Q: The target is a bacterial VRR-NUC domain-containing protein: MRESGIQRNILKALNALPQTKAINLHGSAYMEAGTPDLLCVSKGRVYFLEVKRPGHKATSIQQHVQRAWRDAGARVAVVTSASEALQVVSQSYPDSNEG
The starting binder is a nanobody, numbered sequentially along its chain: QVQLQESGGGLVQAGGSLRLSCAASGSSISGGIMDWDRQAPGKQRELVATITSKGRTNYADSVKGRFTISRDNAKNTVYLQMNSLKPEDTAVYYCNAFLELEGTPAMDYWGQGTQVTVSS

A model of the two together, with the target as the first chain:
């Protein structure tokens, strides 16, 4: 399956989580080269997800841009599946039990 | 297996100070983003302070100027210095590390929390 199919599966899984919104960042002519594929906000935290097929790594430009985002305080992860994306985003601190 | 252990919480009078520590084991924190979050009863958890691997810090507006996050990578420990404490700072404080371990994507790891209670 191409990365775009994996991206779509990830978006569907993430957007099914409570307090979570995720979007694909593809298609903007103004995007900086190496920008991660997906933006996700979950329970007030910002995640960028770089999507790769299993066994593939982020390119050197992607790694450089990811480091810059991490240095600015964003959570950046490379994922190969919806299962991995869920592990990254749904690794929660103790849940808020607001009534 | 990454473990984070908070310490330094307790009871303190308004205007006082506390220093929280978060000791990490099972992985180095040097490449990670470290946070302190807090949760008061009946409220949602909020980010209090963050520090990147390069030492860039950011704070919630409610604590800016009173709290200082720092890290000592050689001791694998993160600190939160809390000055000029207010009753509104009463909460359980949680340490968080966003780390990439070999063979897994980068993800969050959490401590068990330490109670801070500020009396008026």
């Amino acid at each position: 399956m191409r990365e775009s199919g994996i991206q779509r599966n990830i978006l569907k899984a993430l957007n099914a989580l409570p307090q979570t919104k995720a979007i694909n960042l593809h298609g903007s002519a103004y995007m900086e080269a190496g920008t991660p594929d997906l933006l996700c906000v979950s329970k007030g935290r910002v995640y960028f997800l770089e999507v790769k097929r299993p066994g593939h790594k982020a390119t050197s430009i992607q790694q450089h841009v990811q480091r810059a985002w991490r240095d600015a305080g964003a959570r950046v992860a490379v994922v190969t599946s919806a299962s991995e994306a869920l592990q990254v985003v749904s690794q929660s601190y103790p849940d808020s039990n607001e009534g | 297996q990454v473990q984070l252990q908070e310490s330094g919480g307790g009871l303190v009078q308004a205007g006082g100070s506390l220093r929280l520590s978060c000791a990490a084991s099972g992985s180095s924190i040097s490449g990670g983003i470290m946070d302190w979050d807090r949760q008061a009863p009946g409220k949602q958890r909020e980010l209090v302070a963050t520090i990147t691997s390069k030492g860039r810090t950011n704070y919630a507006d409610s604590v800016k100027g009173r709290f200082t996050i720092s890290r000592d990578n050689a001791k694998n420990t993160v600190y939160l210095q809390m000055n000029s404490l207010k009753p509104e700072d009463t909460a359980v404080y949680y340490c968080n590390a966003f780390l990439e371990l070999e063979g897994t994507p980068a993800m969050d790891y959490w401590g068990q929390g330490t109670q801070v209670t500020v009396s008026s």
Where do they meet?

A: The site spans the target's strand residues Arg45, Tyr47 and Arg75 to Val78, flanked by helices carrying Asp71, Glu84, Gln87 and Val88. The binder's CDR1 lies by the two arginines, CDR2 by Asp71, and CDR3 across the strands toward Val88, with framework residues also in contact. All structures and outcomes here are computed, not measured. Each trial alters the binder and is compared with the best design so far, called the reference.

Q: The first trial is S53A+T104M. Ser53 in CDR2 grazes target Asp71, and Thr104 in CDR3 has no steady contact. Is binding predicted to suffer?

A: No, predicted binding improves, and this becomes the reference. Ala53 makes no steady contact, while Met104 brushes target Gln87. Binder Arg56 gains a hydrogen bond to the target's Asp71 backbone, and binder Met107 settles against Gln87, so the benefit may be indirect.

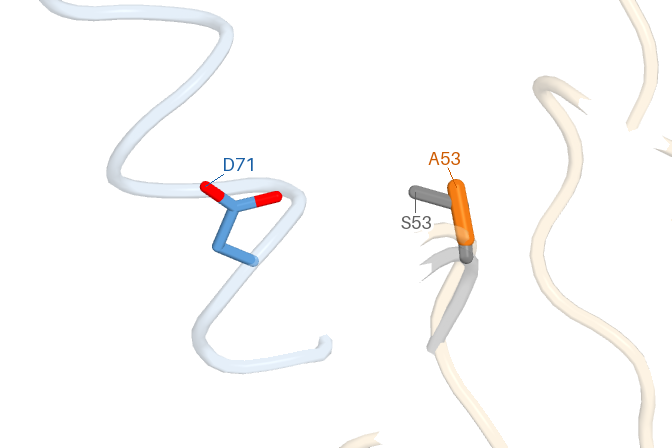
S53A beside target Asp71, with the old side chain gray, the new one orange and target residues blue. Throughout, dashed lines are the polar contacts of just the one model drawn; the discussion ignores those that don't recur across predictions.

Q: Next is I33V+F98Y+D108G. Ile33 rests on target Gly73, Phe98 on target Arg75 and Val76, and Asp108 bonds to target Tyr47 and Arg75. Which way does predicted binding move?

A: Sharply downward, with no reliable pose. Glycine removes a salt bridge and a hydrogen bond, and tyrosine may crowd the strands, but their effects cannot be separated.

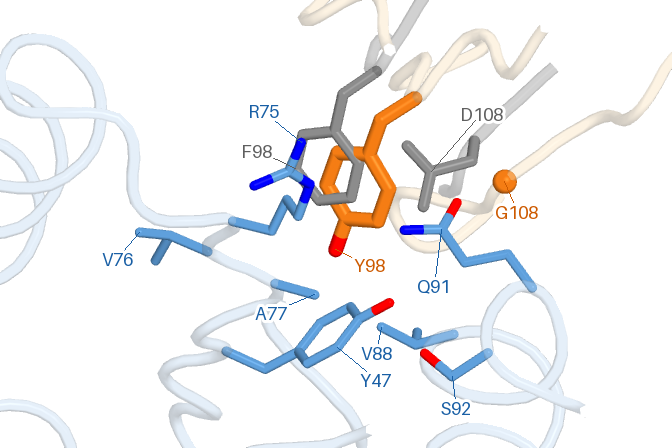
F98Y and D108G with target Tyr47, Arg75 and Val76.

Q: In D35E+T52W+F98Y, Asp35 starts out paired with target Arg45 and Arg75, Thr52 against target Asp71, and Phe98 on the strands. Is this a stronger predicted partner?

A: No, a far weaker one, with no trustworthy placement. All three side chains grow, perhaps beyond the room available.

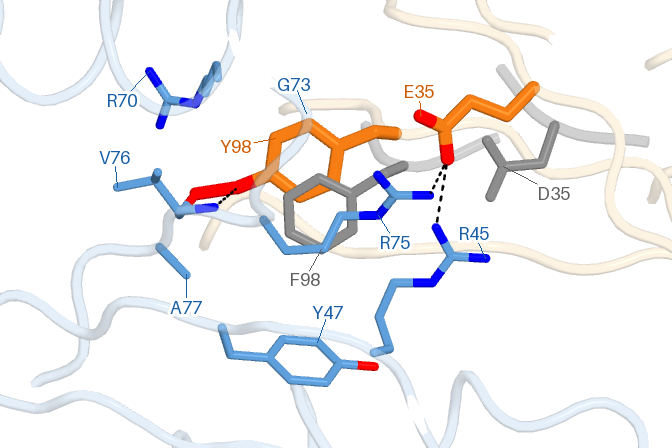
F98Y and D35E with target Arg45, Tyr47 and Arg75.

Q: Does A53S+R56I+M104T damage predicted binding? Ala53 has no steady contact, Arg56 bonds to target Asp71's backbone, and Met104 skims target Gln87.

A: It does. Ser53 and Ile56 only graze Asp71, Thr104 makes no steady contact, and binder Met107 leaves Gln87. This undoes the first trial and removes a hydrogen bond, and either could matter.

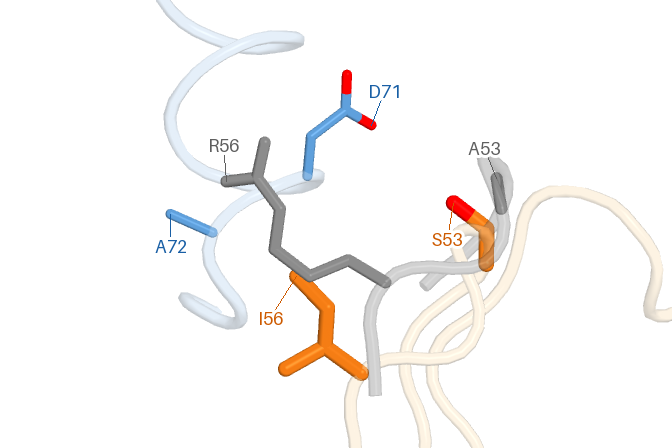
R56I and A53S near target Asp71 and Ala72.

Q: Where does F98E+E100Y+M107K take predicted binding? These CDR3 residues meet target Arg75 and Val76, Arg70 through a salt bridge, and Gln87, respectively.

A: Far downward, and no dependable pose emerges. Two hydrophobic residues become charged and a salt bridge partner disappears, probably a costly combination.

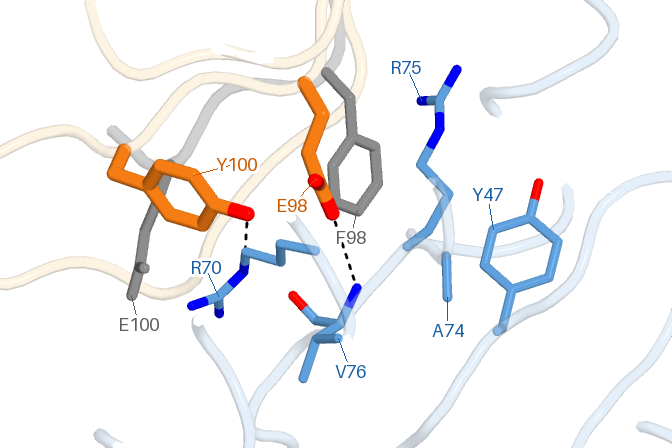
F98E and E100Y with target Arg70, Arg75 and Val76.

Q: Would L99I+M107Q+D108H make a stronger predicted partner? Leu99 has no steady contact, Met107 lies on target Gln87, and Asp108 touches target Tyr47, Arg75 and Gln91.

A: Yes, and it becomes the reference. Ile99 stays off the target, Gln107 adds a hydrogen bond to Gln87, and His108 both bonds to and rests on Tyr47, giving up the Arg75 salt bridge. Binder Ile33, Gln44 and Leu47 gain contacts with target Arg75, Gln19 and Arg45, respectively, while binder Asn96 loses its bond to Arg75 and Trp110 leaves Arg45. Better matched polar groups may explain the gain.

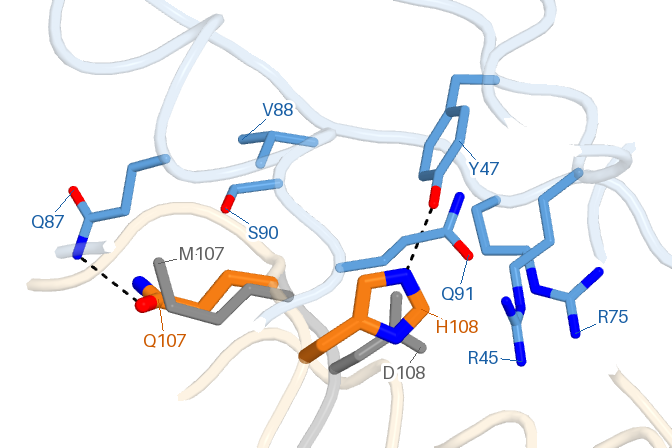
D108H and M107Q with target Tyr47, Arg75 and Gln87.

Q: Is D35S+F98Y+P105T predicted to hurt binding? Asp35 pairs with both target arginines, Phe98 now covers target Tyr47, Arg75, Val76 and Val88, and Pro105 meets target Glu84 and Val88.

A: Yes, severely, leaving no reliable pose. Serine cannot form salt bridges, and tyrosine's hydroxyl may fit poorly on the strands.

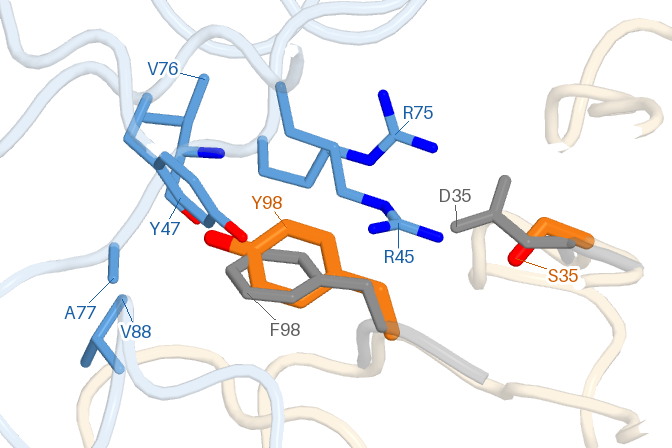
F98Y and D35S overlaid on the reference pose, with target Arg45, Tyr47 and Arg75.

Q: How does D35E+R56I+P105I shift predicted binding? Asp35 and Pro105 have those same partners, and Arg56 now only brushes target Asp71.

A: It stays about level, so the reference stands. Glu35 keeps both salt bridges, Ile56 grazes Asp71, and Ile105 lies on target Glu84 and Gln87, though binder Thr50 loses a hydrogen bond to target Arg75. Charge seems to matter more than length at position 35.

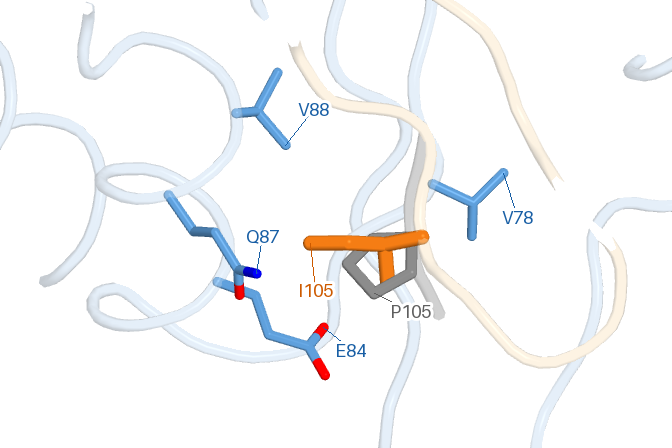
P105I with target Glu84, Gln87 and Val88.

Q: D35I+F98L replaces the acid facing the target's arginines and the ring on its strands. Is the predicted partner stronger?

A: No, much weaker, with no credible placement. Isoleucine cannot balance the arginines, and leucine lacks a broad, flat face, so both are plausible causes.

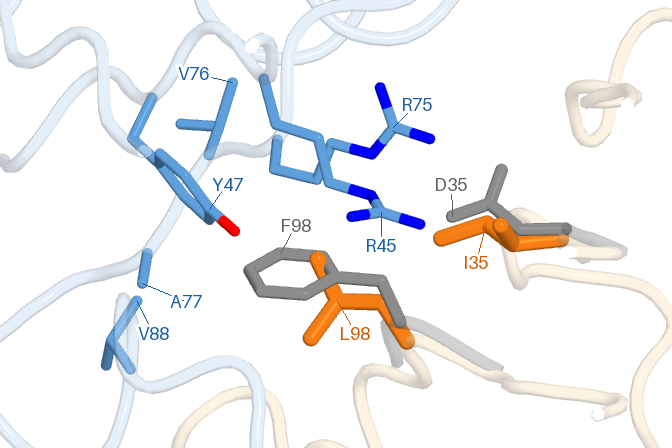
F98L and D35I overlaid on the reference pose, with target Arg45, Arg75 and Val76.

Q: Does I33K+R56N+F98T harm predicted binding? Ile33 lies on target Gly73 and Arg75, Arg56 skims target Asp71, and Phe98 covers the strands.

A: It does, badly, and the pose is unresolved. Lysine may be repelled by Arg75, and threonine is probably too small to replace the ring.

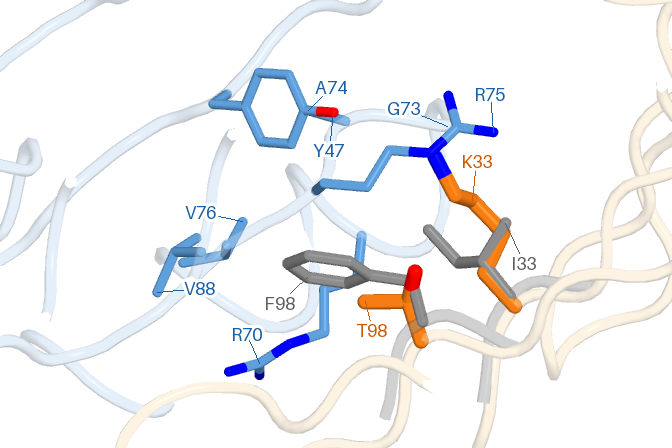
F98T and I33K overlaid on the reference pose, with target Gly73, Arg75 and Val76.

Q: Which direction is predicted for I33L+D35P+M104D? Ile33 and Asp35 both meet target Arg75, among others, while Met104 grazes target Gln87.

A: Steeply downward, in a different pose. Leu33 moves to target Gln87 and Ser90, Pro35 to target Ser83 and Gln87, and Asp104 has no steady contact. Phe98 is retained, so losing the acid, or distorting the backbone with proline, may be enough to dislodge the binder.

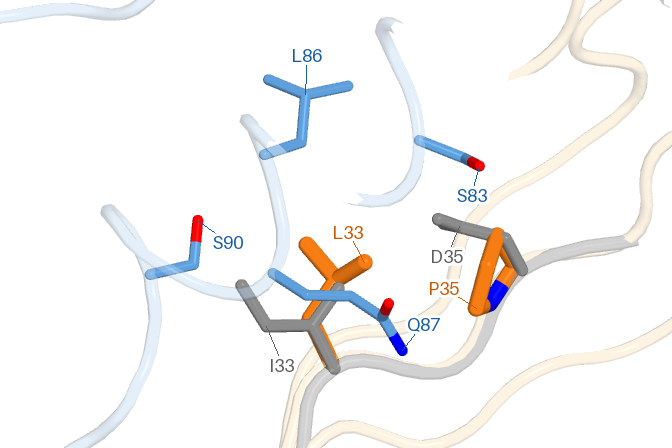
I33L and D35P with target Ser83, Gln87 and Ser90, the reference overlaid on the variant's pose.

Q: Is T52K+N96L a stronger predicted partner? Thr52 lightly touches target Arg70, Asp71 and Gly73, and Asn96 grazes target Arg45.

A: No, a weaker one. Lys52 rests on Gly73, while Leu96 and binder Asp37 contact target Tyr93. Binder Ile33 leaves Gly73, Gln44 leaves target Gln19, and Leu47 leaves Arg45, suggesting that the new side chains nudge the binder out of position.

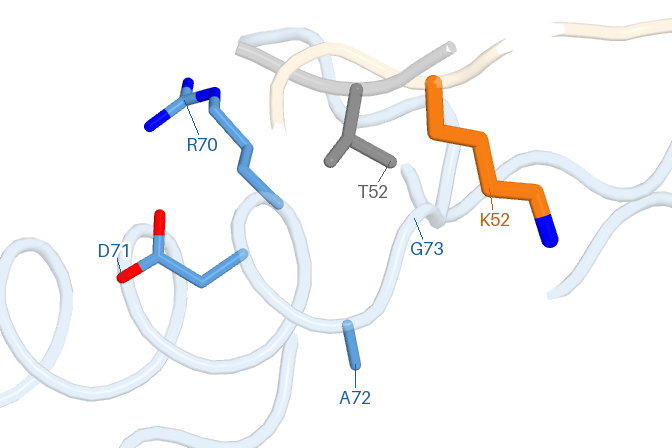
T52K with target Arg70, Asp71 and Gly73.

Q: Does R56I+I99L+M104K impair predicted binding? Arg56 and Met104 brush target Asp71 and Gln87, respectively, and Ile99 has no steady contact.

A: No, predicted binding is stable, and the reference stays. Ile56 still grazes Asp71, while Leu99 and Lys104 stay off the target. These positions appear tolerant, which suggests that L99I contributed little earlier.

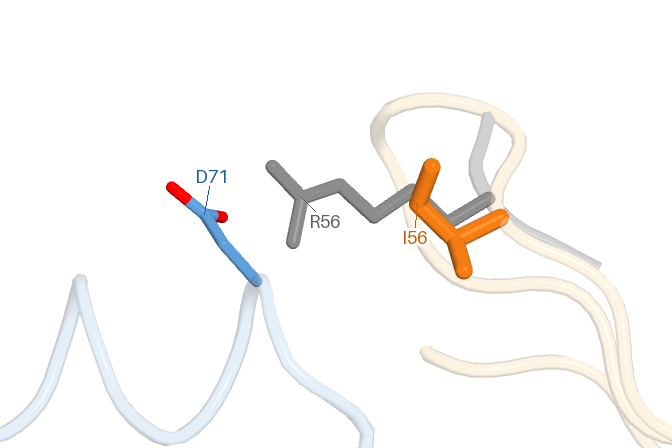
R56I beside target Asp71.

Q: Which way does K54R+H108P move predicted binding? Lys54 forms a salt bridge with target Asp71, and His108 bonds to target Tyr47.

A: Downward. Arg54 loses the bridge and approaches the like-charged target Arg67. Pro108 trades Tyr47 for target Val88, Gln91 and Ser92. Either lost polar contact could be responsible.

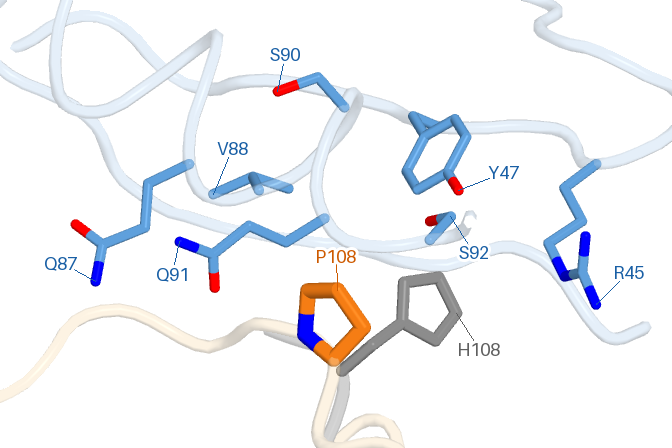
H108P with target Tyr47, Val88, Gln91 and Ser92.

Q: K54Y+F98M replaces the lysine paired with target Asp71 and the ring over the strands. Does it give a stronger predicted partner?

A: No, a far weaker one. Tyr54 touches Asp71 without a salt bridge, and Met98 keeps only target Arg75, losing Tyr47, Val76 and Val88. A flexible chain seems a poor substitute for the ring, though the lost charge may share the blame.

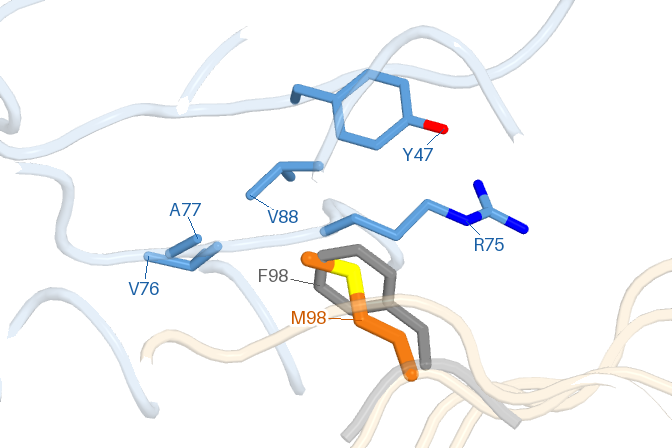
F98M with target Tyr47, Arg75, Val76 and Val88.

Q: Does T50Q+F98E+A106Q damage predicted binding? Thr50 hydrogen-bonds to target Arg75, Phe98 covers the strands, and Ala106 sits against target Ala77.

A: Yes, greatly, with no reliable pose. Glutamate puts a charge on a partly hydrophobic surface, and the glutamines may be too long.

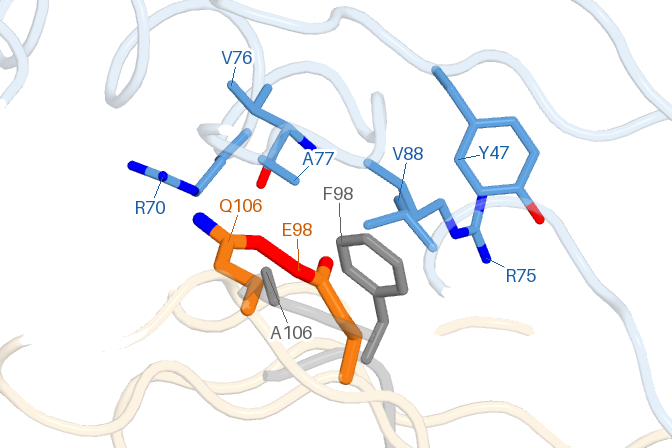
F98E and A106Q overlaid on the reference pose, with target Arg75, Val76 and Ala77.

Q: Where does I33W+A106F+Q107Y send predicted binding? The old residues meet target Gly73 and Arg75, Ala77, and Gln87, respectively.

A: Far downward, again without a dependable placement. Three bulky rings probably overfill close contacts, even with Asp35 and Phe98 intact.

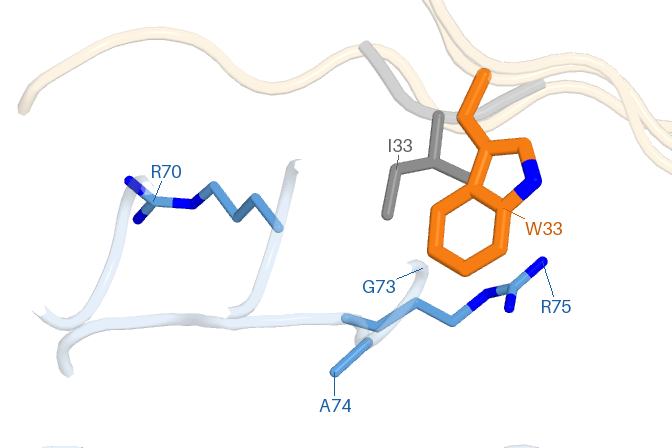
I33W with target Arg70, Gly73 and Arg75.

Q: Does E100Q+M104Q+P105I give a stronger predicted partner? Glu100 now only grazes target Arg70, Met104 brushes target Gln87, and Pro105 rests on target Glu84 and Val88.

A: Yes, and it becomes the reference. Neither glutamine makes a steady contact, Ile105 lies on Glu84 and Gln87, and binder His108 gains target Gln91. P105I also appeared in a trial that changed little, so the contacts do not fully explain the gain.

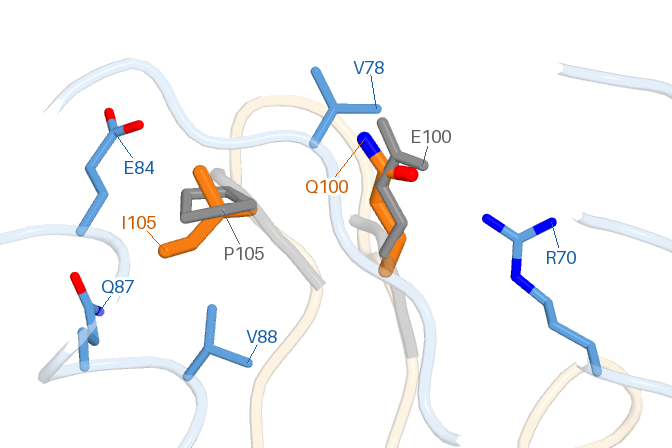
P105I and E100Q with target Arg70, Glu84 and Gln87.

Q: Which design is best overall?

A: That one, with a confidently modelled interface and far better predicted binding than the start. It carries S53A+L99I+E100Q+T104Q+P105I+M107Q+D108H: QVQLQESGGGLVQAGGSLRLSCAASGSSISGGIMDWDRQAPGKQRELVATITAKGRTNYADSVKGRFTISRDNAKNTVYLQMNSLKPEDTAVYYCNAFIQLEGQIAQHYWGQGTQVTVSS

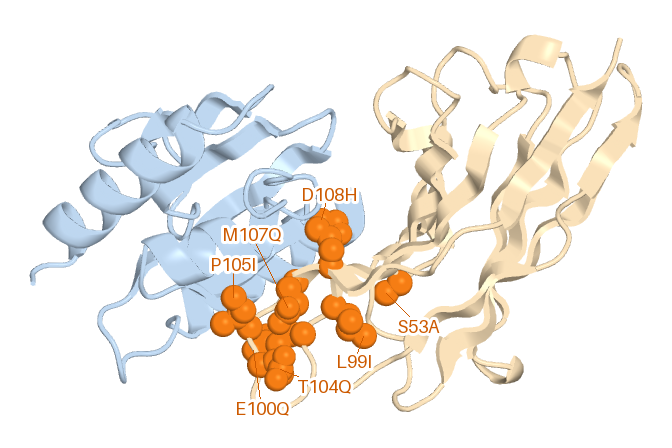
The final complex, with the target pale blue, the binder pale orange and side chains that differ from the start as orange spheres.

Q: What does this target want from a binder?

A: The predictions favor phenylalanine at binder position 98, over target Tyr47, Arg75, Val76 and Val88, and an acid at 35, facing target Arg45 and Arg75. Every variant lacking either fares far worse, though always alongside other replacements.

Around that core, they favor binder Lys54 paired with target Asp71, Gln107 bonded to target Gln87, and His108 against target Tyr47. Compact nonpolar residues seem to suit binder positions 33 and 106, while 56, 99 and 104 are more forgiving and 105 accepts proline or isoleucine. The predictions argue against added bulk at close contacts, positive charge beside the target's arginines, and even modest departures from phenylalanine at 98.